# Side-chain chemistry at a minibinder interface with a DUF294 protein

The site on the DUF294 domain-containing protein from *Corynebacterium* posed a problem of mixed chemistry. Its helices displayed tryptophan, methionine and leucine close to charged arginines, and its loops added threonine, histidine and backbone polar groups. A binder had to cover nonpolar surface while supplying partners for any polar groups it shielded from water.

Target sequence: MVVNIRENLMIPTVKIARWAAHKAGSLAPTTAQRLVDARGVLTNDEVDALTQVWTSALSLQSKRWMDHIHDQETTAWELPALQRATFGASARLLSEVLRSVEAREIDTK

Starting minibinder, 86 residues: GSLSLEEILEEALKRYEGMPGEEILKDIQLIFIEKGPEYSDKLDEIAAEVFAGVDSEGFEENKEEKAKNAAIEIMKKMLEVVKENN

Co-folded model of the target and the binder:
Amino acid sequence: MVVNIRENLMIPTVKIARWAAHKAGSLAPTTAQRLVDARGVLTNDEVDALTQVWTSALSLQSKRWMDHIHDQETTAWELPALQRATFGASARLLSEVLRSVEAREIDTK
Amino acid sequence: GSLSLEEILEEALKRYEGMPGEEILKDIQLIFIEKGPEYSDKLDEIAAEVFAGVDSEGFEENKEEKAKNAAIEIMKKMLEVVKENN
């Protein structure tokens, strides 16, 4: 499995936060505030999940740099066990939110 | 009213003097994902280069200080990259 924290966690979270904040009428300049402002467009559980994904991704990427693991395409087994578990949990949460939002948007068309 | 990316990086470097290294690294990630995503690959390249250079100097004993110095160096190098593209 290829691990790329920026591509697998950060960028999709930024994109959904921008989409949701736009729908909510928010002009917030940061992903964290966009998620706060997105309550109502996203459910409270979805906002909480994305906020956790975002904070975990920032910490994971910073920690990878500090632990001298800088390959964007590092396999999951090359990460320390805790970091690998955090990445997997975060990727699952993100996927569940994206699927839930997509299903809801299809139903409202 | 908006600052250029170059100005944002210059102001960030001023703030970094009073910040722990891990927080500086997070701020660097935030700035480039939000304001300069086209630089993401160069950021990864520079970060890898800087941290690889720290590994042989007893990093574990002075982790916070060396992480902070590395984070500041990463941002200084990125500022030069941004200046060259402007």
């Amino acid at each position: 499995m290829v691990v790329n924290i920026r591509e697998n966690l950060m960028i999709p979270t930024v994109k959904i936060a921008r989409w949701a904040a736009h729908k909510a009428g928010s002009l917030a300049p940061t992903t964290a505030q966009r998620l706060v402002d997105a309550r109502g467009v996203l459910t409270n559980d979805e906002v909480d999940a994305l906020t956790q994904v975002w904070t975990s991704a920032l910490s994971l990427q910073s920690k990878r740099w500090m632990d001298h693991i800088h390959d964007q395409e590092t396999t999951a087994w090359e990460l320390p066990a805790l970091q690998r578990a955090t990445f997997g949990a975060s990727a699952r949460l993100l996927s569940e939110v994206l699927r839930s939002v997509e299903a809801r948007e299809i139903d409202t068309k | 009213g908006s600052l250029s990316l170059e100005e944002i990086l210059e102001e960030a470097l001023k703030r970094y003097e009073g910040m722990p290294g891990e927080e500086i690294l997070k701020d660097i990630q935030l700035i480039f994902i939000e304001k300069g995503p086209e630089y993401s690959d160069k950021l990864d390249e520079i970060a890898a280069e800087v941290f690889a250079g720290v590994d042989s100097e007893g990093f574990e004993e002075n982790k916070e200080e060396k992480a902070k110095n590395a984070a500041i160096e990463i941002m200084k190098k990125m500022l030069e990259v941004v200046k060259e593209n402007n």

All structures and binding effects described here were predicted by computation, and none was measured experimentally. At each step, a script mutated the best design so far, termed the reference, and the variant was compared with it. Mutated residues belong to the binder, and their contact partners to the target.

## Helix 2 and the threonine loop

Step 1 introduced E22D/L25M/E34Y into helix 2. Glu22 had touched target Met66, Leu25 had rested on Ser62, Trp65 and Met66, and Glu34 had engaged Thr30, Thr31 and Arg34. Computed binding went down. The variant could not be placed reliably, although tyrosine would have lacked the charge needed for the salt bridge to target Arg34.

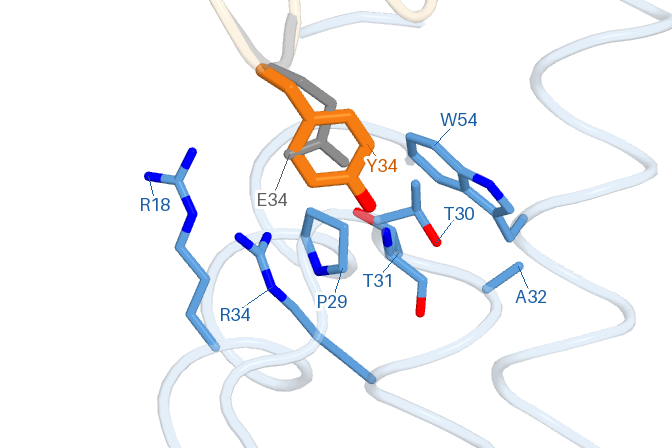
E34Y overlaid on the reference pose, with the old side chain gray, the new one orange, and target residues including Thr30, Thr31 and Arg34 blue. Throughout, dashed lines are the polar contacts of just the one model drawn; the discussion ignores those that don't recur across predictions.

Step 2 made L30E/A48F/A67I, in helices 2, 3 and 4 respectively. Leu30 had contacted target Trp54 and Leu58, Ala48 had touched His70, and Ala67 had met Met66. The variant came out far ahead in the prediction and became the reference. Glu30 stayed against Trp54, Phe48 reached Arg64, Trp65 and His68, and Ile67 remained on Met66. Binder Gln29 also gained a hydrogen bond to the Leu58 backbone. Broader nonpolar coverage and a polar group near the target's threonine loop may both have helped, but their contributions were not separated.

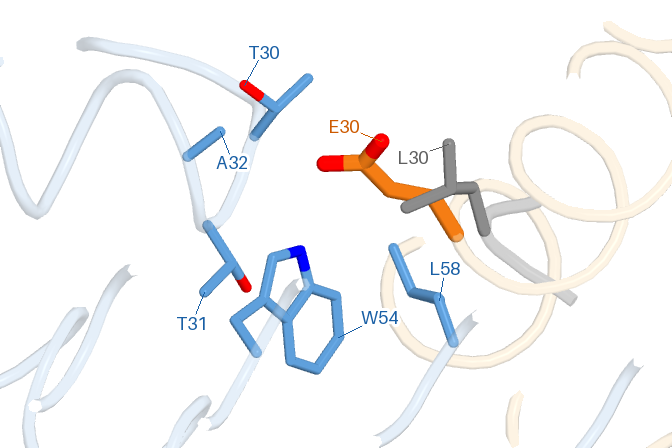
L30E beside target Thr30, Thr31, Ala32, Trp54 and Leu58.

Step 3 tested E30Q/E34Q/A52H. Glu30 had lain against target Trp54, Glu34 had formed salt bridges with Arg18 and Arg34 and hydrogen bonds with Thr31, and Ala52 in helix 3 had grazed His68. The set was predicted to impair binding severely. No dependable pose emerged, so the removal of negative charge near the arginines remained only a possible cause.

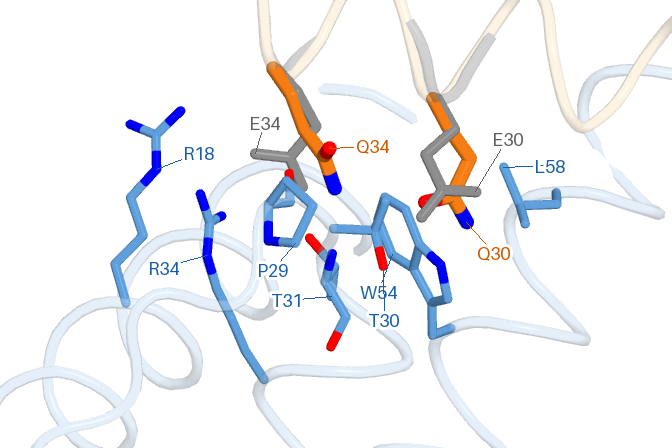
E30Q/E34Q overlaid on the reference pose near target Arg18, Thr31, Arg34 and Trp54.

## The tryptophans and their surroundings

Step 4 combined Q29Y/K35R/F48Y. Gln29 had hydrogen-bonded to target Ser62 and the Leu58 backbone, Lys35 had brushed Pro29, and Phe48 had covered Arg64, Trp65 and His68. Computed binding fell sharply. Tyr29 touched Met10 and Trp65 and bonded to Gln61 instead, Arg35 found no lasting partner, and Tyr48 kept only His68. Losing either the glutamine's hydrogen bonds or the phenylalanine's packing could have been costly.

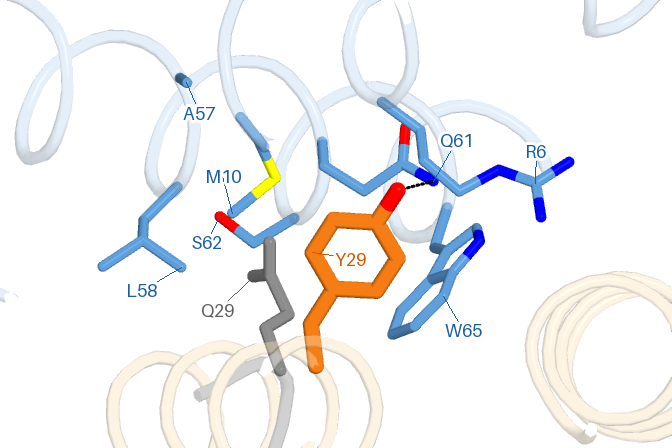
Q29Y among target Met10, Leu58, Gln61, Ser62 and Trp65.

In step 5, I33A/F48L shortened two side chains. Ile33 had contacted target Met10, Ile11, Val14 and Trp54, while Phe48 had spanned Arg64, Trp65 and His68. Predicted binding was essentially unchanged, and the reference was retained. Ala33 kept Trp54, and Leu48 kept Trp65 and His68. New hydrogen bonds, from binder Glu30 to Trp54 and from binder Ser40 to Arg6, may have offset the contacts lost.

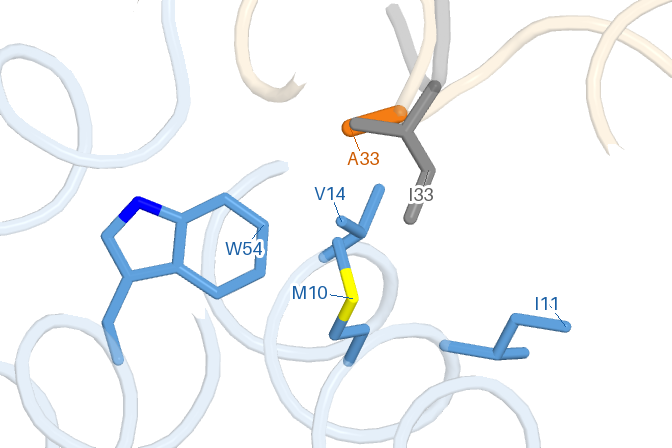
I33A facing target Met10, Ile11, Val14 and Trp54.

Step 6 introduced L25F/D44G/A52I. Leu25 had sat against target Ser62 and Trp65, and Ala52 had skimmed His68. Asp44 in helix 3 had paired with Arg6 and hydrogen-bonded to Gln61 and Trp65. These mutations were predicted to destabilize the complex greatly. The new contacts were uncertain, but glycine removed the carboxylate and may have loosened the helix, while phenylalanine may have crowded Trp65.

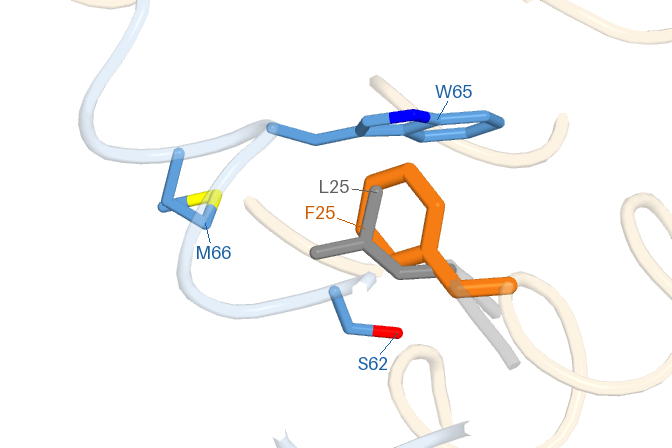
L25F next to target Ser62, Trp65 and Met66.

Step 7 applied E34N/F48P, replacing the glutamate held by target Arg18, Thr31 and Arg34 and the ring lying on Arg64, Trp65 and His68. The variant was superior by the score and was carried forward. Asn34 hydrogen-bonded to target Arg34 and the Pro29 backbone, and Pro48 retained Trp65 and His68. Binder Glu30 gained contact with Thr31 and a hydrogen bond to Trp54. Position 34 evidently did not require a charge, and proline was accommodated despite its tendency to disturb helices, although neither mutation could be credited alone.

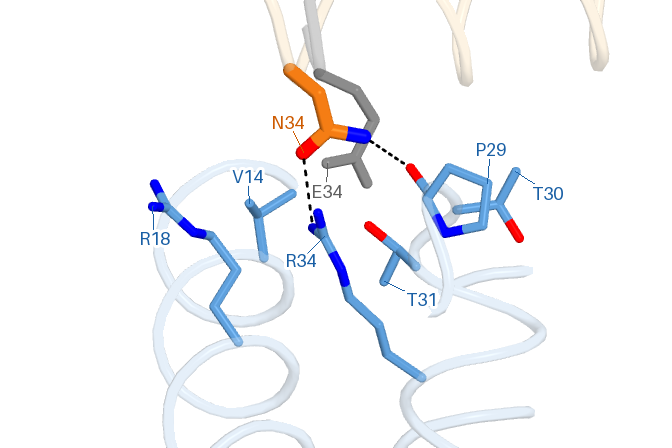
E34N near target Arg18, Pro29, Thr31 and Arg34.

Step 8 examined N34S/A47I/F51Y. Asn34 had bonded to target Pro29 and Arg34. In helix 3, Ala47 had touched Trp65, and Phe51 had contacted Trp65, Met66 and Ile69. The prediction put the variant about level with the reference, which was kept. Ser34 bonded to Thr31 and, through its backbone, to Arg18 and Arg34. Ile47 stayed on Trp65, whereas Tyr51 retained only Ile69, so gains and losses may have cancelled.

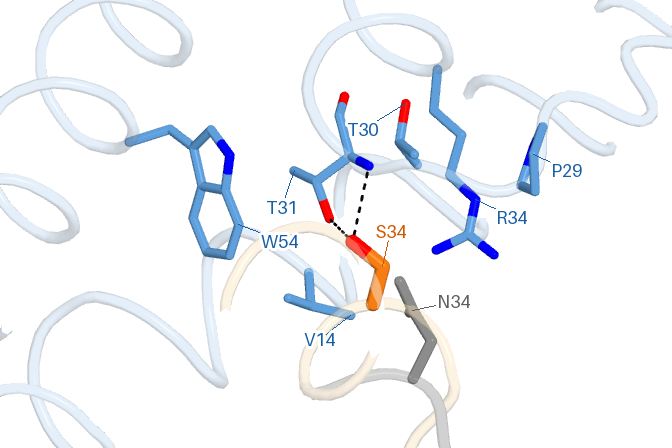
N34S beside target Pro29, Thr30, Thr31 and Arg34.

## The Arg6 edge and the histidine loop

Step 9 made the single mutation S40L in helix 3, where serine had touched target Arg6. Computed binding went up, and this variant became the reference. Leu40 also lay against Arg6, plausibly covering the arginine's aliphatic stem better than a small hydroxyl side chain could. Elsewhere, binder Asn34 exchanged its bond to Pro29 for one to Thr31, and binder Asp41 lost its salt bridge with Arg6, which therefore seemed dispensable.

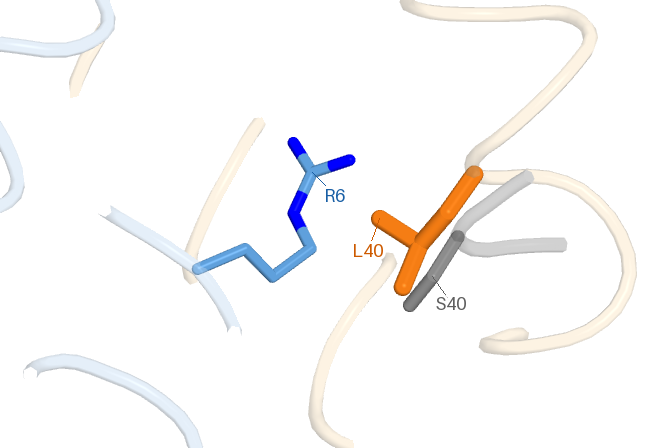
S40L against target Arg6.

Step 10 tested L25N/P48Y. Leu25 had contacted target Ser62 and Trp65, and Pro48 had nestled among Trp65, His68, Ile69 and His70. The pair came out far behind in the prediction. Asn25 still touched Trp65 and now bonded to Ser62, while binder Gln29 lost its bonds to Ser62 and Leu58. Tyr48 reached only His68 and His70. Competition for Ser62 and poorer coverage of Trp65 were both plausible causes.

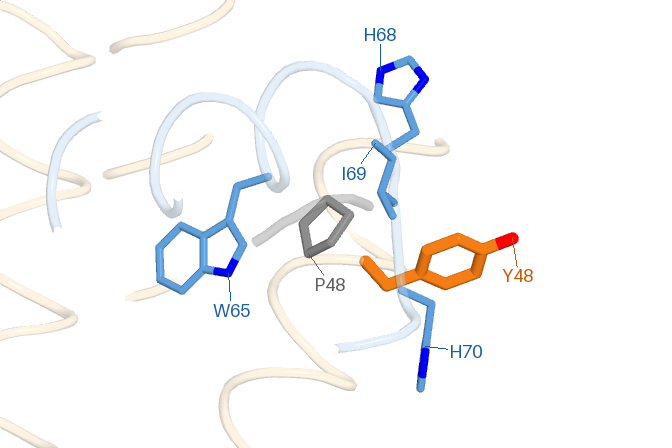
P48Y with target Trp65, His68, Ile69 and His70.

Step 11 changed only that proline, with P48H, at its seat between target Trp65 and the histidine loop. The mutation was predicted to impair binding. His48 hydrogen-bonded to Arg64 and touched His68 but left Trp65, Ile69 and His70, and binder Asp44 lost Arg6 and Gln72. The added hydrogen bond apparently did not repay the loss of compact packing and neighbouring polar contacts.

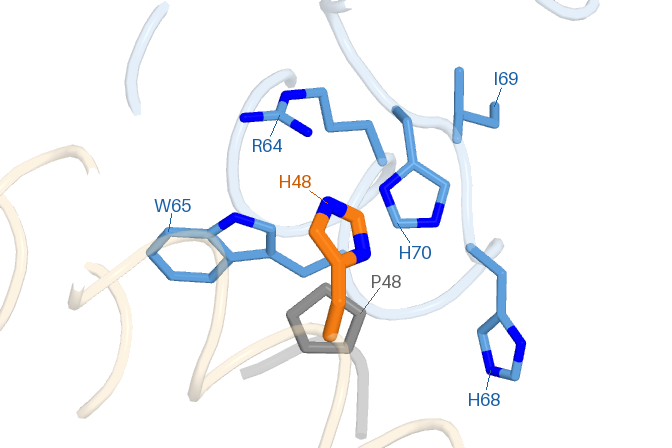
P48H among target Arg64, Trp65, His68, Ile69 and His70.

## The helical face

Step 12 introduced Q29F/E30F/F51Y. Gln29 had bonded to target Leu58 and Ser62, and Glu30 to Trp54 and the backbone of Thr31 and Ala32. Phe51 had rested on Trp65 and Met66. The variant was markedly inferior by the score. Its placement was unreliable, but phenylalanine side chains could not have reproduced the hydrogen bonds at either helix 2 position.

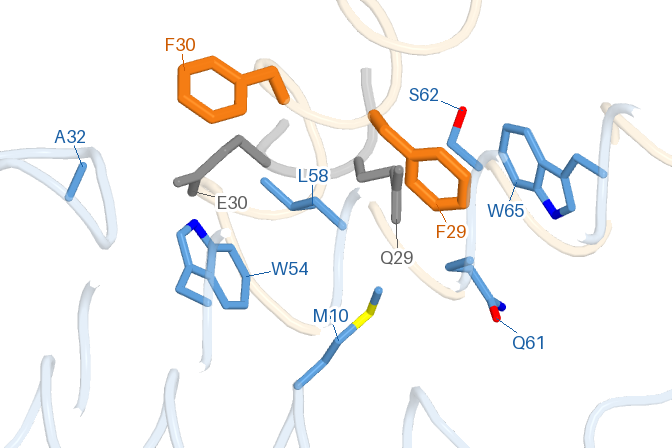
Q29F/E30F near target Ala32, Trp54, Leu58, Ser62 and Trp65.

In step 13, I33Y replaced the isoleucine lying on target Met10, Val14 and Trp54. Computed binding held about steady, and the mutation was not adopted. Tyr33 preserved those contacts and added Arg6 and Ile11, so the larger footprint brought no evident benefit. Together with the earlier alanine variant, this suggested a position tolerant of size.

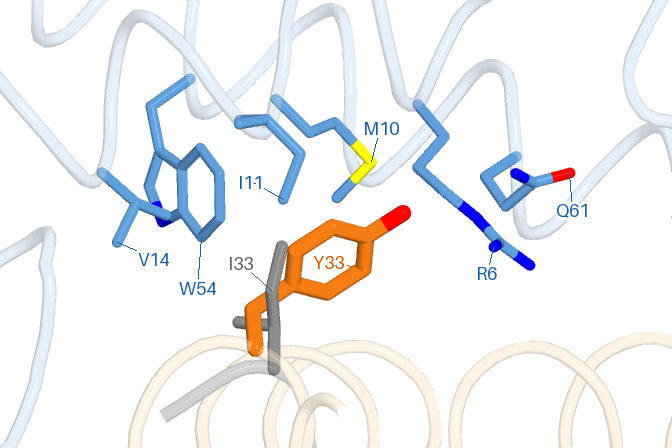
I33Y facing target Arg6, Met10, Ile11, Val14 and Trp54.

Step 14 replaced three acidic residues of helix 3 through D44Y/E49L/D55I. Asp44 had linked target Arg6, Trp65 and Gln72, Glu49 had only just reached His70, and Asp55 had hydrogen-bonded to His68. A large destabilization of the complex was predicted, and no trustworthy pose resulted. As in step 6, the loss of Asp44 was a reasonable suspect, although it was never tested alone.

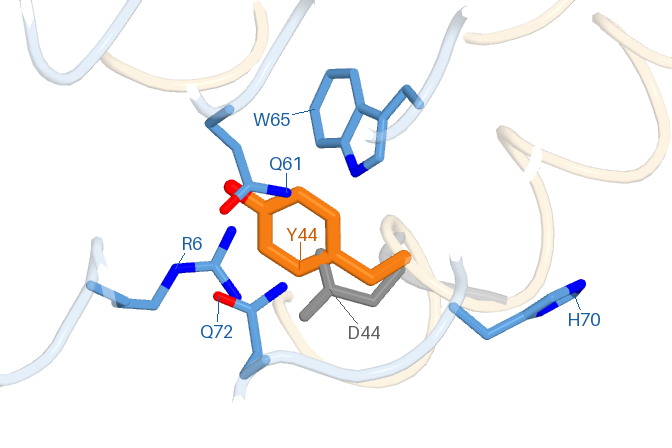
D44Y overlaid on the reference pose beside target Arg6, Trp65 and Gln72.

Step 15 added aromatic rings with K26F/A47W/P48Y. Lys26 in helix 2 had touched target Leu58, Ala47 had met Trp65, and Pro48 had contacted both Trp65 and the histidine loop. Computed binding dropped steeply. The model gave no settled arrangement of the chains, leaving crowding around Trp65 as a conjecture.

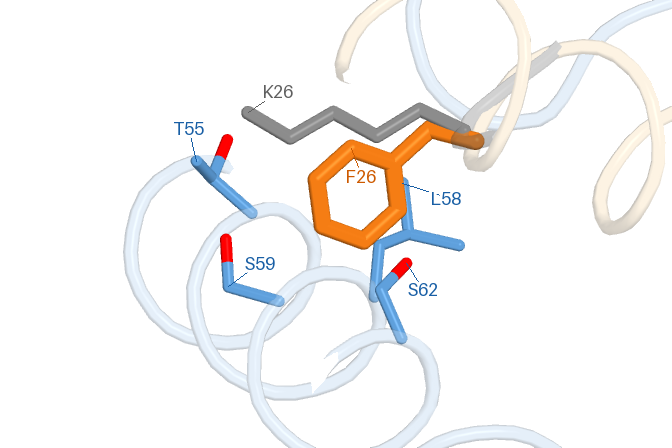
K26F overlaid on the reference pose near target Thr55, Leu58, Ser59 and Ser62.

## The flanking loops and Trp65

Step 16 trimmed two side chains with E30D/L43V. Glu30 had engaged target Thr30, Thr31, Ala32 and Trp54, and Leu43 in helix 3 had touched Trp65. The variant was comparable by the score, so the reference stood. Asp30 reproduced the glutamate's hydrogen bonds and Val43 still reached Trp65, suggesting that chemical character mattered more here than exact length.

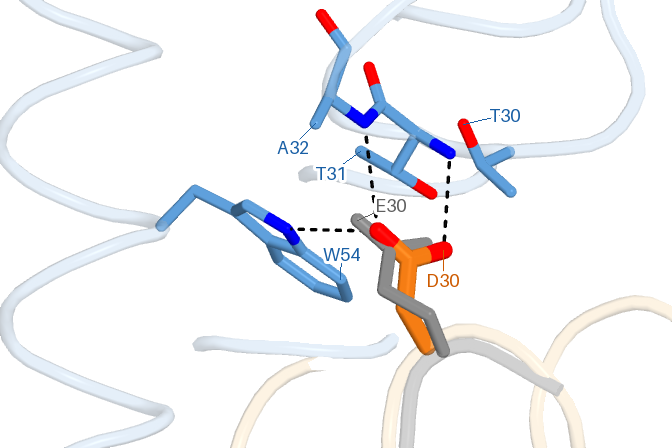
E30D beside target Thr30, Thr31, Ala32 and Trp54.

Step 17 made E49G/F51L. Glu49 had been in marginal contact with target His70, and Phe51 had lain across Trp65 and Met66. The pair was predicted to impair binding strongly. Both new residues kept the same partners, so the contacts explained little, although binder Ile67 lost Met66. A smaller nonpolar surface or a helix made more flexible by glycine may have contributed.

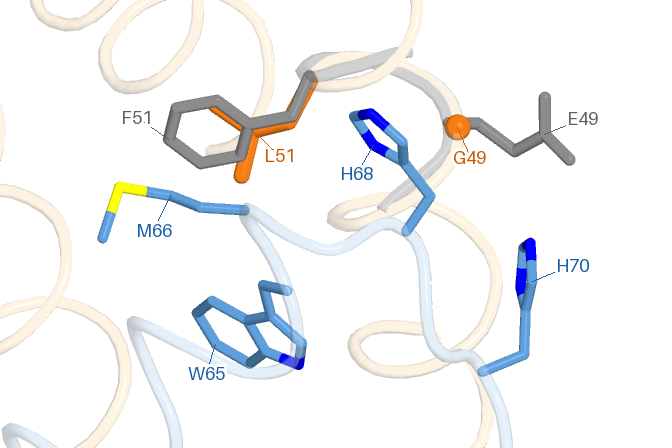
E49G/F51L with target Trp65, Met66, His68 and His70.

Step 18 tested L40P/P48A. Leu40 had covered target Arg6, and Pro48 had touched Trp65, His68, Ile69 and His70. The variant came out behind in the prediction. Pro40 remained on Arg6, but Ala48 kept only His68, and binder Asp44 lost Gln72. Alanine may have underfilled its site, though an effect of proline at position 40 could not be excluded.

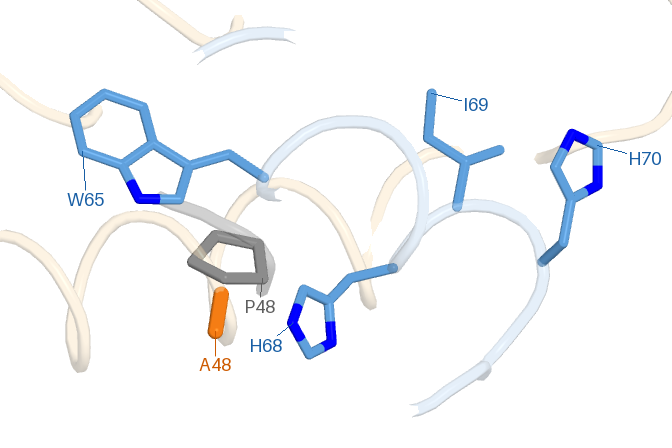
P48A near target Trp65, His68, Ile69 and His70.

## The interface as a whole

The best design was the reference established in step 9, which differed from the start by L30E/E34N/S40L/A48P/A67I. Its computed binding was far better than that of the starting design, and its interface was predicted with confidence.

Final sequence: GSLSLEEILEEALKRYEGMPGEEILKDIQEIFINKGPEYLDKLDEIAPEVFAGVDSEGFEENKEEKIKNAAIEIMKKMLEVVKENN

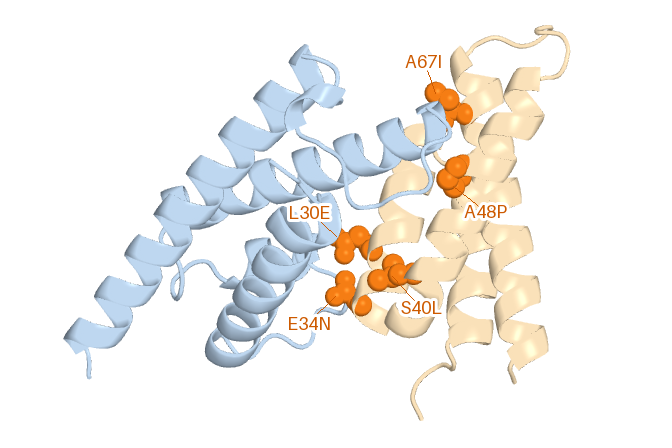
The final complex, with the target pale blue, the binder pale orange and side chains that differ from the start shown as orange spheres.

The predictions favored a nonpolar surround for target Trp65 and Met66, supplied by binder Leu25, Leu43, Ala47, Pro48, Phe51 and Ile67. At position 48, variants whose residue reached Trp65 (proline, phenylalanine or leucine) fared well, whereas those bearing histidine, tyrosine or alanine fared worse, although only histidine was tested alone. Leucine at position 40, against target Arg6, was the one improvement traced to a single mutation.

The favored designs also matched the site's polar groups. Binder Gln29 bonded to target Ser62 and the Leu58 backbone, glutamate or aspartate at position 30 met the threonine loop and Trp54, and Asp44 joined Arg6, Trp65 and Gln72. Position 34 accepted a small neutral hydrogen-bonding residue, and position 33 tolerated a range of sizes.

The changes to avoid, inferred largely from combined mutations, were aromatic rings in place of the polar residues at positions 29, 30, 34 and 44, glycine in helix 3, and replacement of Leu25. Overall, the predictions favored close packing around target Trp65 that left the neighbouring hydrogen bonds intact.